The target is YhcO, an uncharacterized protein from Escherichia coli O157:H7. Its site is a mostly helical surface that mixes nonpolar and charged side chains, and the binder is a nanobody.

Target sequence: MNIYTFDFDEIESQEDFYRDFSQTFGLAKDKVRDLDSLWDVLMNDVLPLPLEIEFVHLGEKTRRRFGALILLFDEAEEELEGHLRFNVRH

Starting nanobody: QWQLVESGGGLVQAGGSLRLSCTASGFTISTEYMGWYRQTAGNEREWVAFISNRGSTLYADSVKGRFTISRDNAKNTVYLQMNSLKPEDTAVYYCATIDKRTQEPDSWGQGTPVTVSS

Predicted structure:
């Protein structure tokens, strides 16, 4: 199972995250541009499951800014029955 | 016209409880991420809690274990149950919709004041 790490000391905006995510998985520009399109990519066999997504350096300020993103990945892990794993590290 | 209306604020003694409501009109909240924020004079609005359109919740560390965000899509309403209130919780409380692209609040209610006396 491959682990893909996103470092929130380096990711400052939603646009930074979507760009980094798309580059990590070789996705076309603008395929992932908001929470709805990200959900669609996770749900529609686009990514090489099984895999793990890891967020690191996620402090209180970052949880506030990226909270909806955290919830989306938690829900995707549950919906995909653990074939996507999601972990958060400080 | 789109609007969010908060209610349920008031004066309460420390250790008490309040339940805030936020009712939407002109749109439905069923597809929206929603949040509660609070603001004291001279400060920026502080995030309190999020709830996703699917029902998952996330809380600021300062309120975790004491506050509960919930939604009732049939009533087009989001709630904030506030227990074990502290004087530090005194603020004007706002609900908001969350922009799915930016994850910033994009529509606000008018606010409901909460005062917690010691």
């Amino acid at each position: 199972m491959n682990i893909y790490t996103f470092d929130f000391d380096e990711i400052e905006s939603q646009e930074d995250f979507y760009r980094d995510f798309s580059q990590t998985f070789g996705l076309a520009k603008d395929k992932v541009r908001d929470l709805d399109s990200l959900w669609d990519v996770l749900m529609n066999d686009v990514l090489p499951l099984p895999l793990e997504i890891e967020f690191v350096h996620l402090g209180e300020k970052t949880r506030r800014r990226f909270g909806a993103l955290i919830l989306l990945f938690d829900e995707a892990e549950e919906e995909l029955e653990g074939h996507l794993r999601f972990n958060v590290r400080h | 016209q789109w609007q969010l209306v908060e209610s349920g604020g008031g004066l309460v003694q420390a250790g008490g409880s309040l339940r805030l409501s936020c009712t939407a009109s002109g749109f439905t909240i069923s597809t929206e991420y929603m949040g509660w924020y609070r603001q004291t004079a001279g400060n920026e609005r502080e995030w309190v809690a999020f709830i996703s359109n699917r029902g998952s919740t996330l809380y600021a560390d300062s309120v975790k274990g004491r506050f509960t965000i919930s939604r009732d899509n049939a009533k087009n309403t989001v709630y904030l149950q506030m227990n074990s209130l502290k004087p530090e919780d005194t603020a004007v409380y706002y609900c908001a919709t969350i922009d799915k692209r930016t994850q910033e609040p994009d529509s606000w209610g008018q606010g409901t004041p909460v005062t917690v006396s010691s």

Residues are numbered sequentially along each chain, not by an antibody scheme. All structures and outcomes here come from computed predictions of the interface, not from measurements of affinity. Each mutant is built on and compared with the baseline, the best design so far, which is initially the starting nanobody.

What happens when the binder takes S52→E, R54→H and L58→Q in CDR2, with K100→F in CDR3?

Prediction: The mutant ranks far worse and cannot be placed reliably on the target. In the baseline, binder S52 hydrogen-bonds to target E75, binder R54 and K100 form salt bridges with target E75 and D36, and binder L58 rests on target G67 and L71. Losing both bridges while putting an acid near E75 is probably costly, though no substitution is isolated.

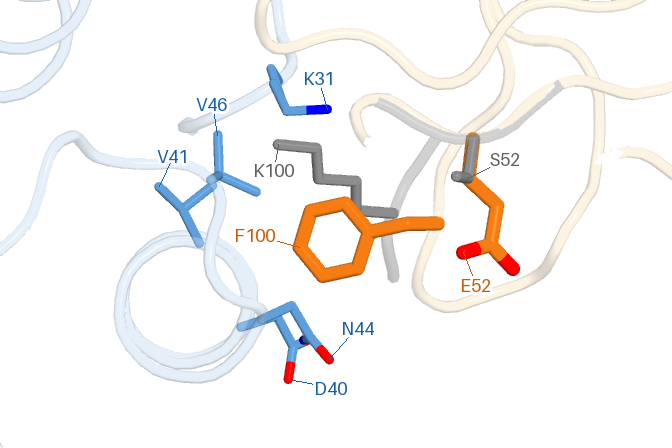
K100→F and S52→E, with the old binder overlaid on the new pose, old side chains gray, new ones orange, and target K31, D40, V41, N44 and V46 blue. These views use one predicted model apiece and draw its polar contacts as dashes; the text goes by what most predictions agree on, which may be fewer bonds.

How do F50→S, S52→V and R54→V in CDR2 fare alongside Q103→F in CDR3?

Prediction: The calculation strongly disfavors them and finds no trustworthy pose. Valines cannot supply the side-chain bonds to target E75, and serine has little of the surface that binder F50 lays against target R64 and G67. These likely losses may mask any effect at position 103.

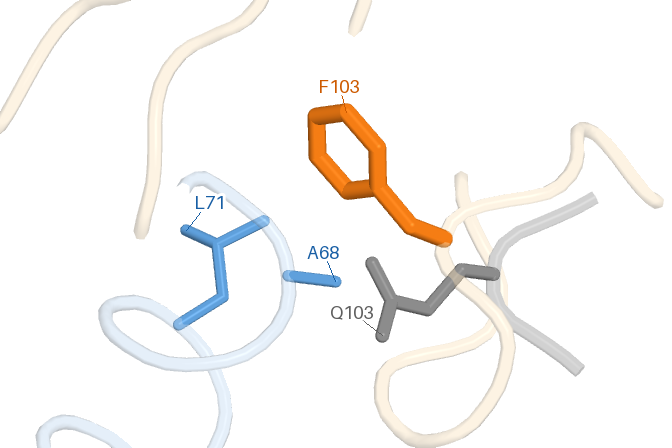
Q103→F with target A68 and L71, the old binder overlaid on the new pose.

What is the effect of T57→Q in CDR2 with T102→S and E104→W in CDR3?

Prediction: The ranking is essentially unchanged, and the baseline stays. Binder positions 57 and 102 only graze target L71 and Q14, before and after. The tryptophan settles against target R65, and binder R101 gains a salt bridge to target E15, without evident benefit.

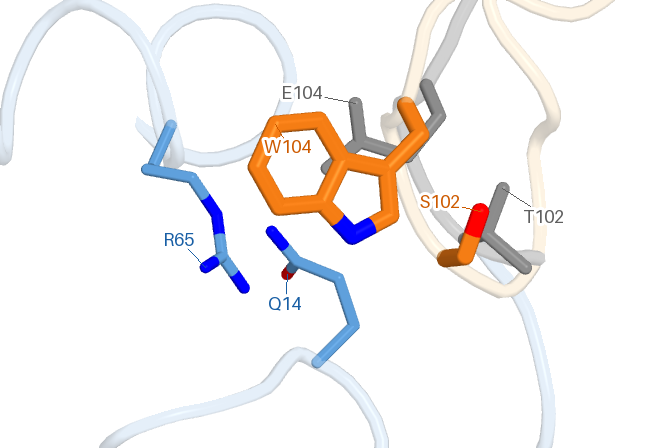
E104→W and T102→S with target Q14 and R65.

What does S56→A do in CDR2?

Prediction: It ranks about the same and is not adopted. The serine's hydrogen bond to target E75 gives way to one from the backbone, and alanine still lies against target L71 and E75. This hydroxyl therefore appears dispensable.

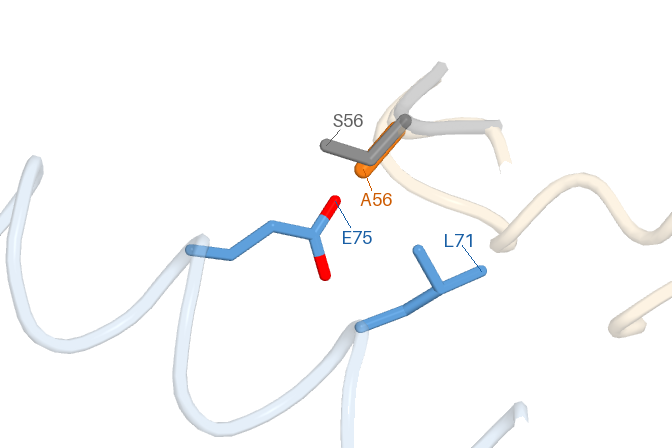
S56→A with target L71 and E75.

How does the binder respond to F50→Y, S52→L and L58→W in CDR2, plus K100→R in CDR3?

Prediction: It is predicted to bind much more weakly, with no dependable pose. Three larger side chains may crowd the target helix bearing G67 and L71, and leucine cannot reproduce the serine's hydrogen bond to target E75. Arginine keeps the positive charge at binder position 100, but its own effect is unknown.

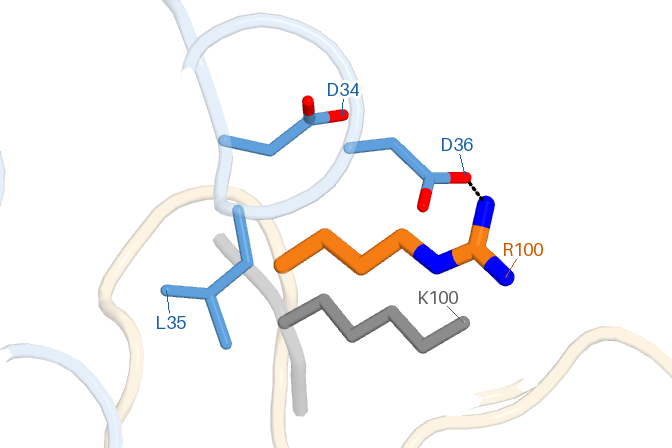
K100→R with target D34, L35 and D36.

Where does T57→Y, in CDR2, rank?

Prediction: It comes out level with the baseline, which is retained. Like threonine, tyrosine only brushes target L71, suggesting that this position is too peripheral for a ring to add useful packing.

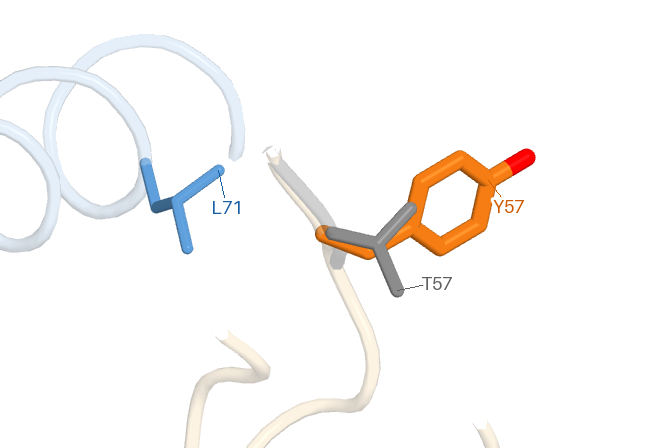
T57→Y with target L71.

What follows from K100→G alone in CDR3?

Prediction: The substitution is predicted to impair binding and is dropped. Glycine keeps the backbone hydrogen bond to target L35 and makes one to Y18, but loses the packing against L35 and D36 and the salt bridge to D36. Lysine's long, positive side chain thus seems to contribute something the backbone cannot.

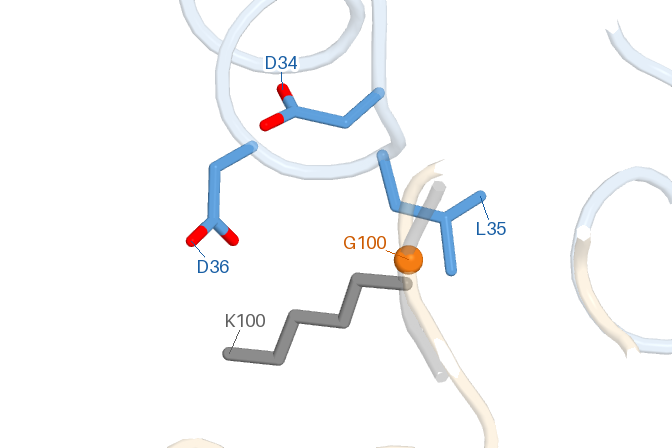
K100→G with target D34, L35 and D36.

What if S56→Y and T57→F in CDR2 are combined with K100→Y in CDR3?

Prediction: This mutant ranks far worse, and its placement is too uncertain for contacts to be read. Tyrosine cannot replace the lysine's salt bridge to target D36, and a ring at binder position 56 may fit poorly beside target L71 and E75.

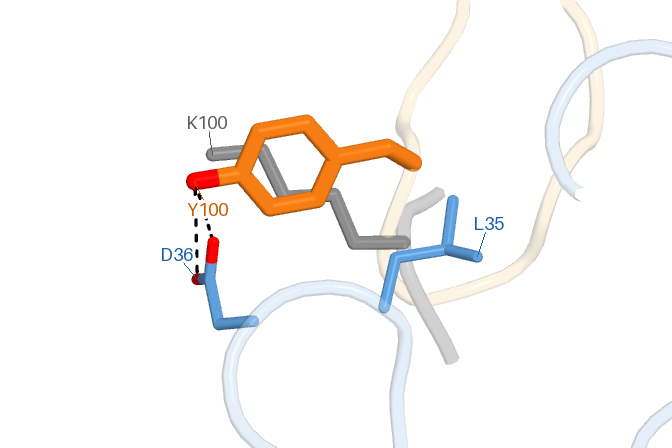
K100→Y with target L35 and D36.

How does E104→W, in CDR3, fare by itself?

Prediction: The calculation has no real preference, so the baseline stands. Glutamate scarcely reaches target R65, whereas tryptophan lies against it. Aromatic rings often pair well with arginine, but this added contact again leaves the ranking where it is.

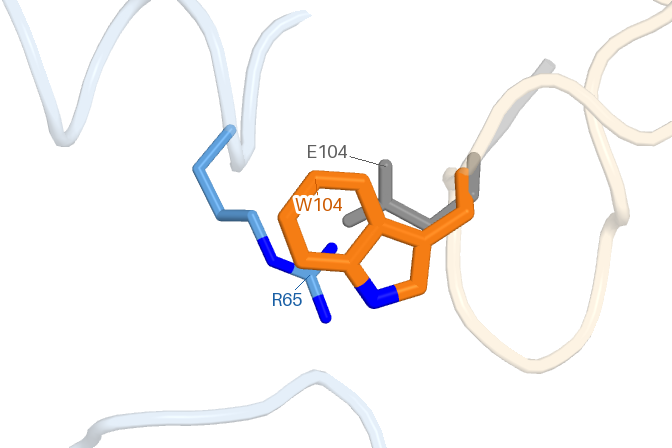
E104→W with target R65.

What is the result of Y33→W in CDR1?

Prediction: The mutant ranks slightly better and becomes the baseline. Tyrosine contacts target L35 and A68, and tryptophan keeps both while extending to L71 and L72. Broader coverage of this nonpolar patch plausibly explains the small gain, although binder S52 loses its contact with target L71.

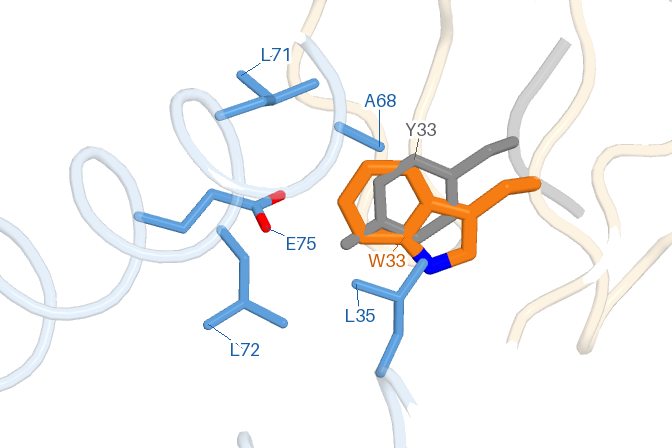
Y33→W with target L35, A68, L71, L72 and E75.

What happens when the CDR1 reversal W33→Y accompanies D99→S, T102→S and Q103→F in CDR3?

Prediction: The set is predicted to improve binding, and all four substitutions carry forward. Phenylalanine gives up the glutamine's hydrogen bonds and nestles among target Q14, Y18, L35, F66 and L69, a largely nonpolar group suited to a ring. Binder Y33 returns to its smaller footprint, position 99 has no stable contact, and position 102 still just skims target Q14. The new ring is a plausible contributor, but the gain belongs to the set.

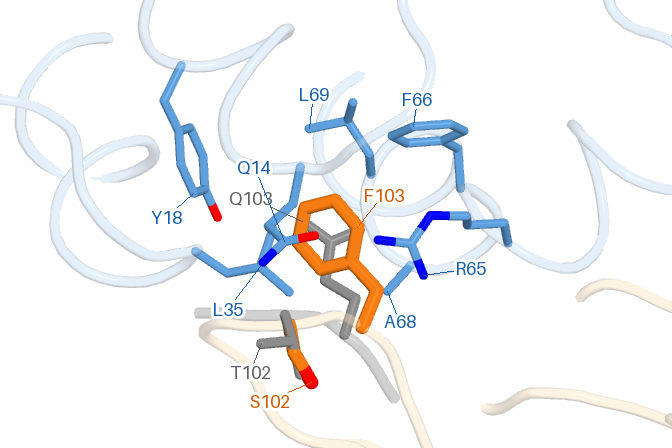
Q103→F and T102→S with target residues including Q14, Y18, L35, F66 and L69.

How does M34→L in CDR1 compare with the baseline?

Prediction: It ranks about equally and is not kept. Neither methionine nor leucine makes a lasting contact with the target, which fits a neutral exchange of similar nonpolar side chains.

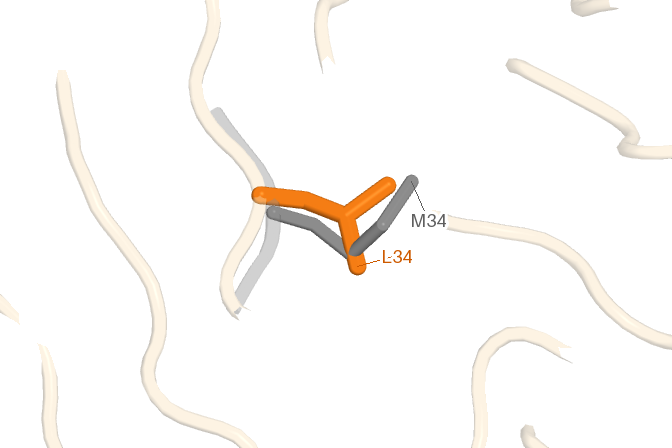
M34→L, with no target residue near enough to be drawn.

What do I29→L and E32→R in CDR1 do together with I98→L in CDR3?

Prediction: They are favored by the calculation and form the new baseline. None of these positions steadily touches the target, before or after. Elsewhere, binder R45 gains a backbone hydrogen bond to target R64, and binder W47 and L58 gain packing against target R63 and I70, respectively. Binder F103 now lies against target G67 and A68. The substitutions may act through loop shape or overall charge, but direct contacts do not explain the result.

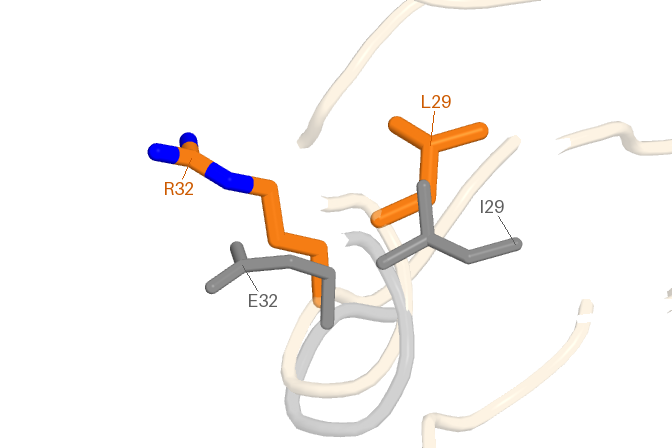
I29→L and E32→R, with no target residue near enough to be drawn.

Where does a mutant with T31→N in CDR1, S56→A in CDR2, and S102→T and F103→A in CDR3 rank?

Prediction: It roughly ties with the baseline, which stays. Binder A103 touches target Q14 in place of G67 and A68, while binder A56 bonds to target E75 through its backbone. The other two positions make little or no contact. In this combination, at least, a ring at 103 appears unnecessary.

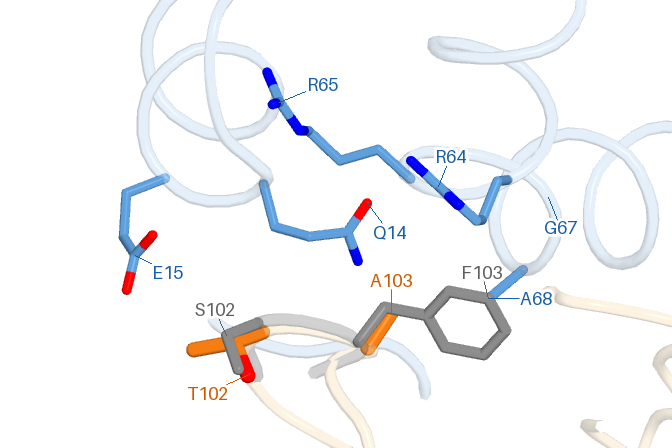
F103→A and S102→T with target residues including Q14, E15, G67 and A68.

What comes of K100→Q, R101→Y and F103→W, all in CDR3?

Prediction: Binding is predicted to be much weaker. Binder Q100 keeps a hydrogen bond to target D36 but no salt bridge, and binder Y101 touches target D34 instead of pairing with E15. Tryptophan makes broad contact, including with target F17, Y18, L35 and F66, yet this apparently cannot offset two lost charge pairs.

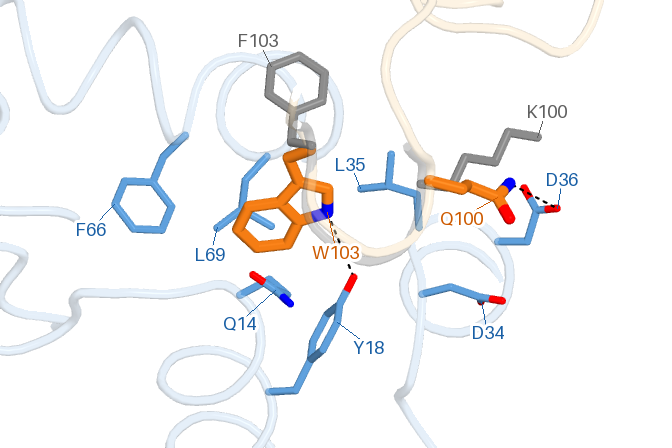
F103→W and K100→Q with target residues including Y18, L35, D36 and F66.

How do R101→Y and F103→W in CDR3 fare with M34→S in CDR1?

Prediction: The mutant ranks far worse, even with binder K100 intact. Tyrosine again trades the salt bridge to target E15 for contact with D34, and tryptophan sits among target Y18, L35, F66 and L69. Binder S34 has no stable target contact but might weaken the nanobody's core. The individual effects cannot be separated.

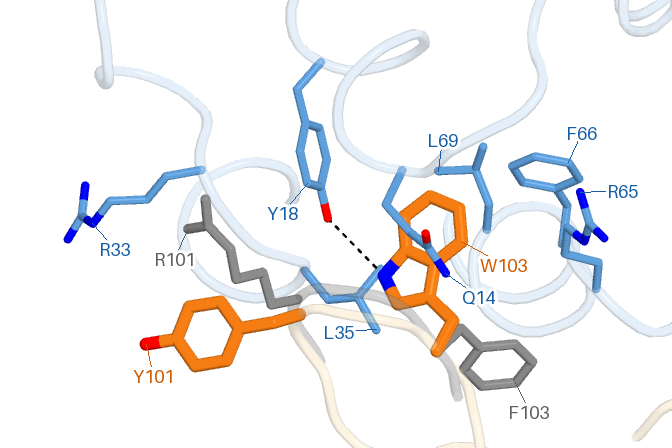
F103→W and R101→Y with target residues including Q14, Y18, R33, L35 and F66.

What is the effect of T31→S in CDR1, N53→T in CDR2, and K100→G and F103→W in CDR3?

Prediction: The combination is heavily disfavored by the calculation. Binder G100 hardly reaches target L35, losing both the backbone hydrogen bonds and the salt bridge to D36. Tryptophan contacts target L35, R65, F66 and A68, while binder positions 31 and 53 remain without steady contacts. Given the result for K100→G alone, the missing lysine probably explains part of the drop.

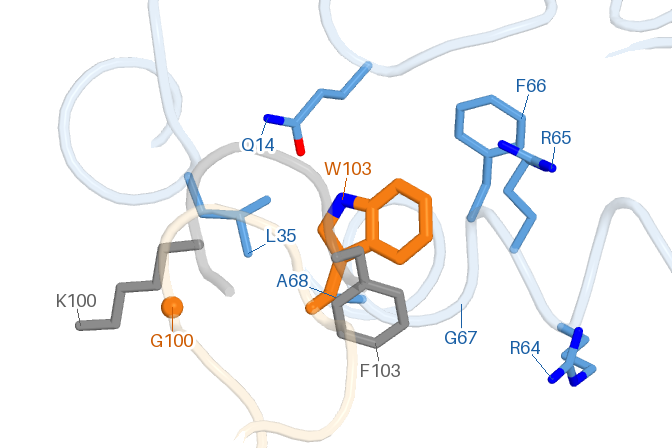
F103→W and K100→G with target residues including L35, R65, F66 and A68.

What happens with K100→N, R101→I and F103→M in CDR3?

Prediction: The mutant ranks worse, and its pose shifts. Binder I101 tucks among target F17, Y18, L35, F66 and L69, binder N100 hydrogen-bonds to target Y18, and binder M103 rests on target G67 and A68. These contacts look chemically reasonable but seem not to compensate for the lost salt bridges to target D36 and E15.

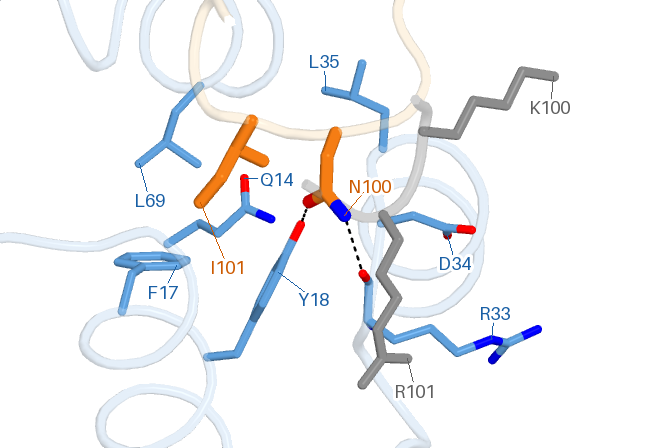
R101→I and K100→N with target residues including Q14, F17, Y18 and L35, the old binder overlaid on the new pose.

How does S56→L in CDR2 fare with S99→I, K100→W and S102→H in CDR3?

Prediction: The set is predicted to impair binding severely, and no reliable pose emerges. It removes the serine that hydrogen-bonds to target E75 and the lysine that pairs with target D36, while adding bulk at all four positions. Lost charge pairing and crowding are both possible causes.

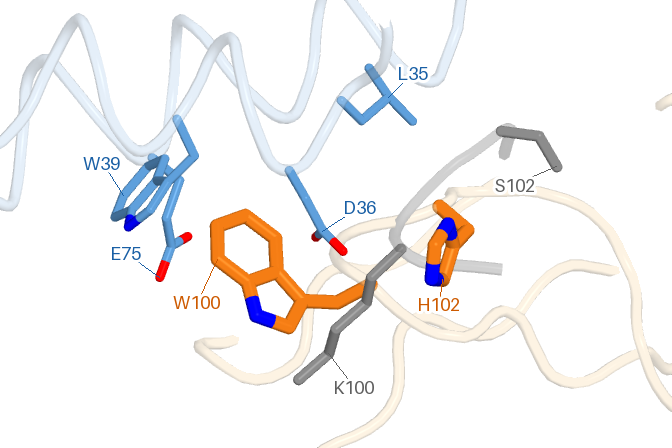
K100→W and S102→H with target L35, D36, W39 and E75, the old binder overlaid on the new pose.

The best design overall carries I29→L, E32→R, I98→L, D99→S, T102→S and Q103→F. It ranks far better than the starting nanobody, and its interface is predicted with confidence.

Final nanobody: QWQLVESGGGLVQAGGSLRLSCTASGFTLSTRYMGWYRQTAGNEREWVAFISNRGSTLYADSVKGRFTISRDNAKNTVYLQMNSLKPEDTAVYYCATLSKRSFEPDSWGQGTPVTVSS

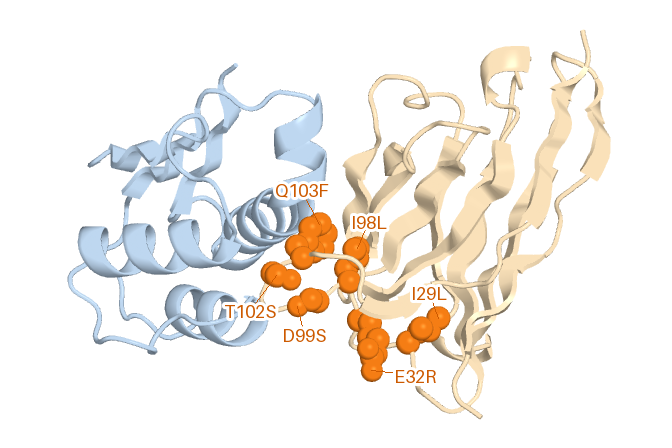
The final complex, with the target pale blue, the binder pale orange, and side chains that differ from the start as orange spheres.

The predictions favor a binder that covers the target's nonpolar patch and meets the surrounding acids with positive side chains. Binder K100 has the clearest support: it pairs with target D36, and every mutant replacing it ranks worse. Binder R101 pairs with target E15, and binder R54, helped by the small polar S52, engages target E75, though these three positions are changed only in combinations.

For packing, the favored design uses aromatic or aliphatic side chains: binder Y33 on target L35 and A68, binder F50 on target R64 and G67, and binder L58 on target G67, I70 and L71. Its framework adds Y37 and W47 against target R64, and D61 opposite target R63. Tryptophan at binder position 33 is slightly favored in the starting background. Phenylalanine at 103 belongs to a favored set and alanine is tolerated in another, whereas tryptophan there appears only in strongly disfavored combinations. Substitutions away from direct contact can also help as a group.

The calculations argue against trading the salt bridges for extra packing, and against combinations that put bulky residues at binder positions 52 or 56. Larger side chains at the peripheral positions 57 and 104 bring no predicted gain.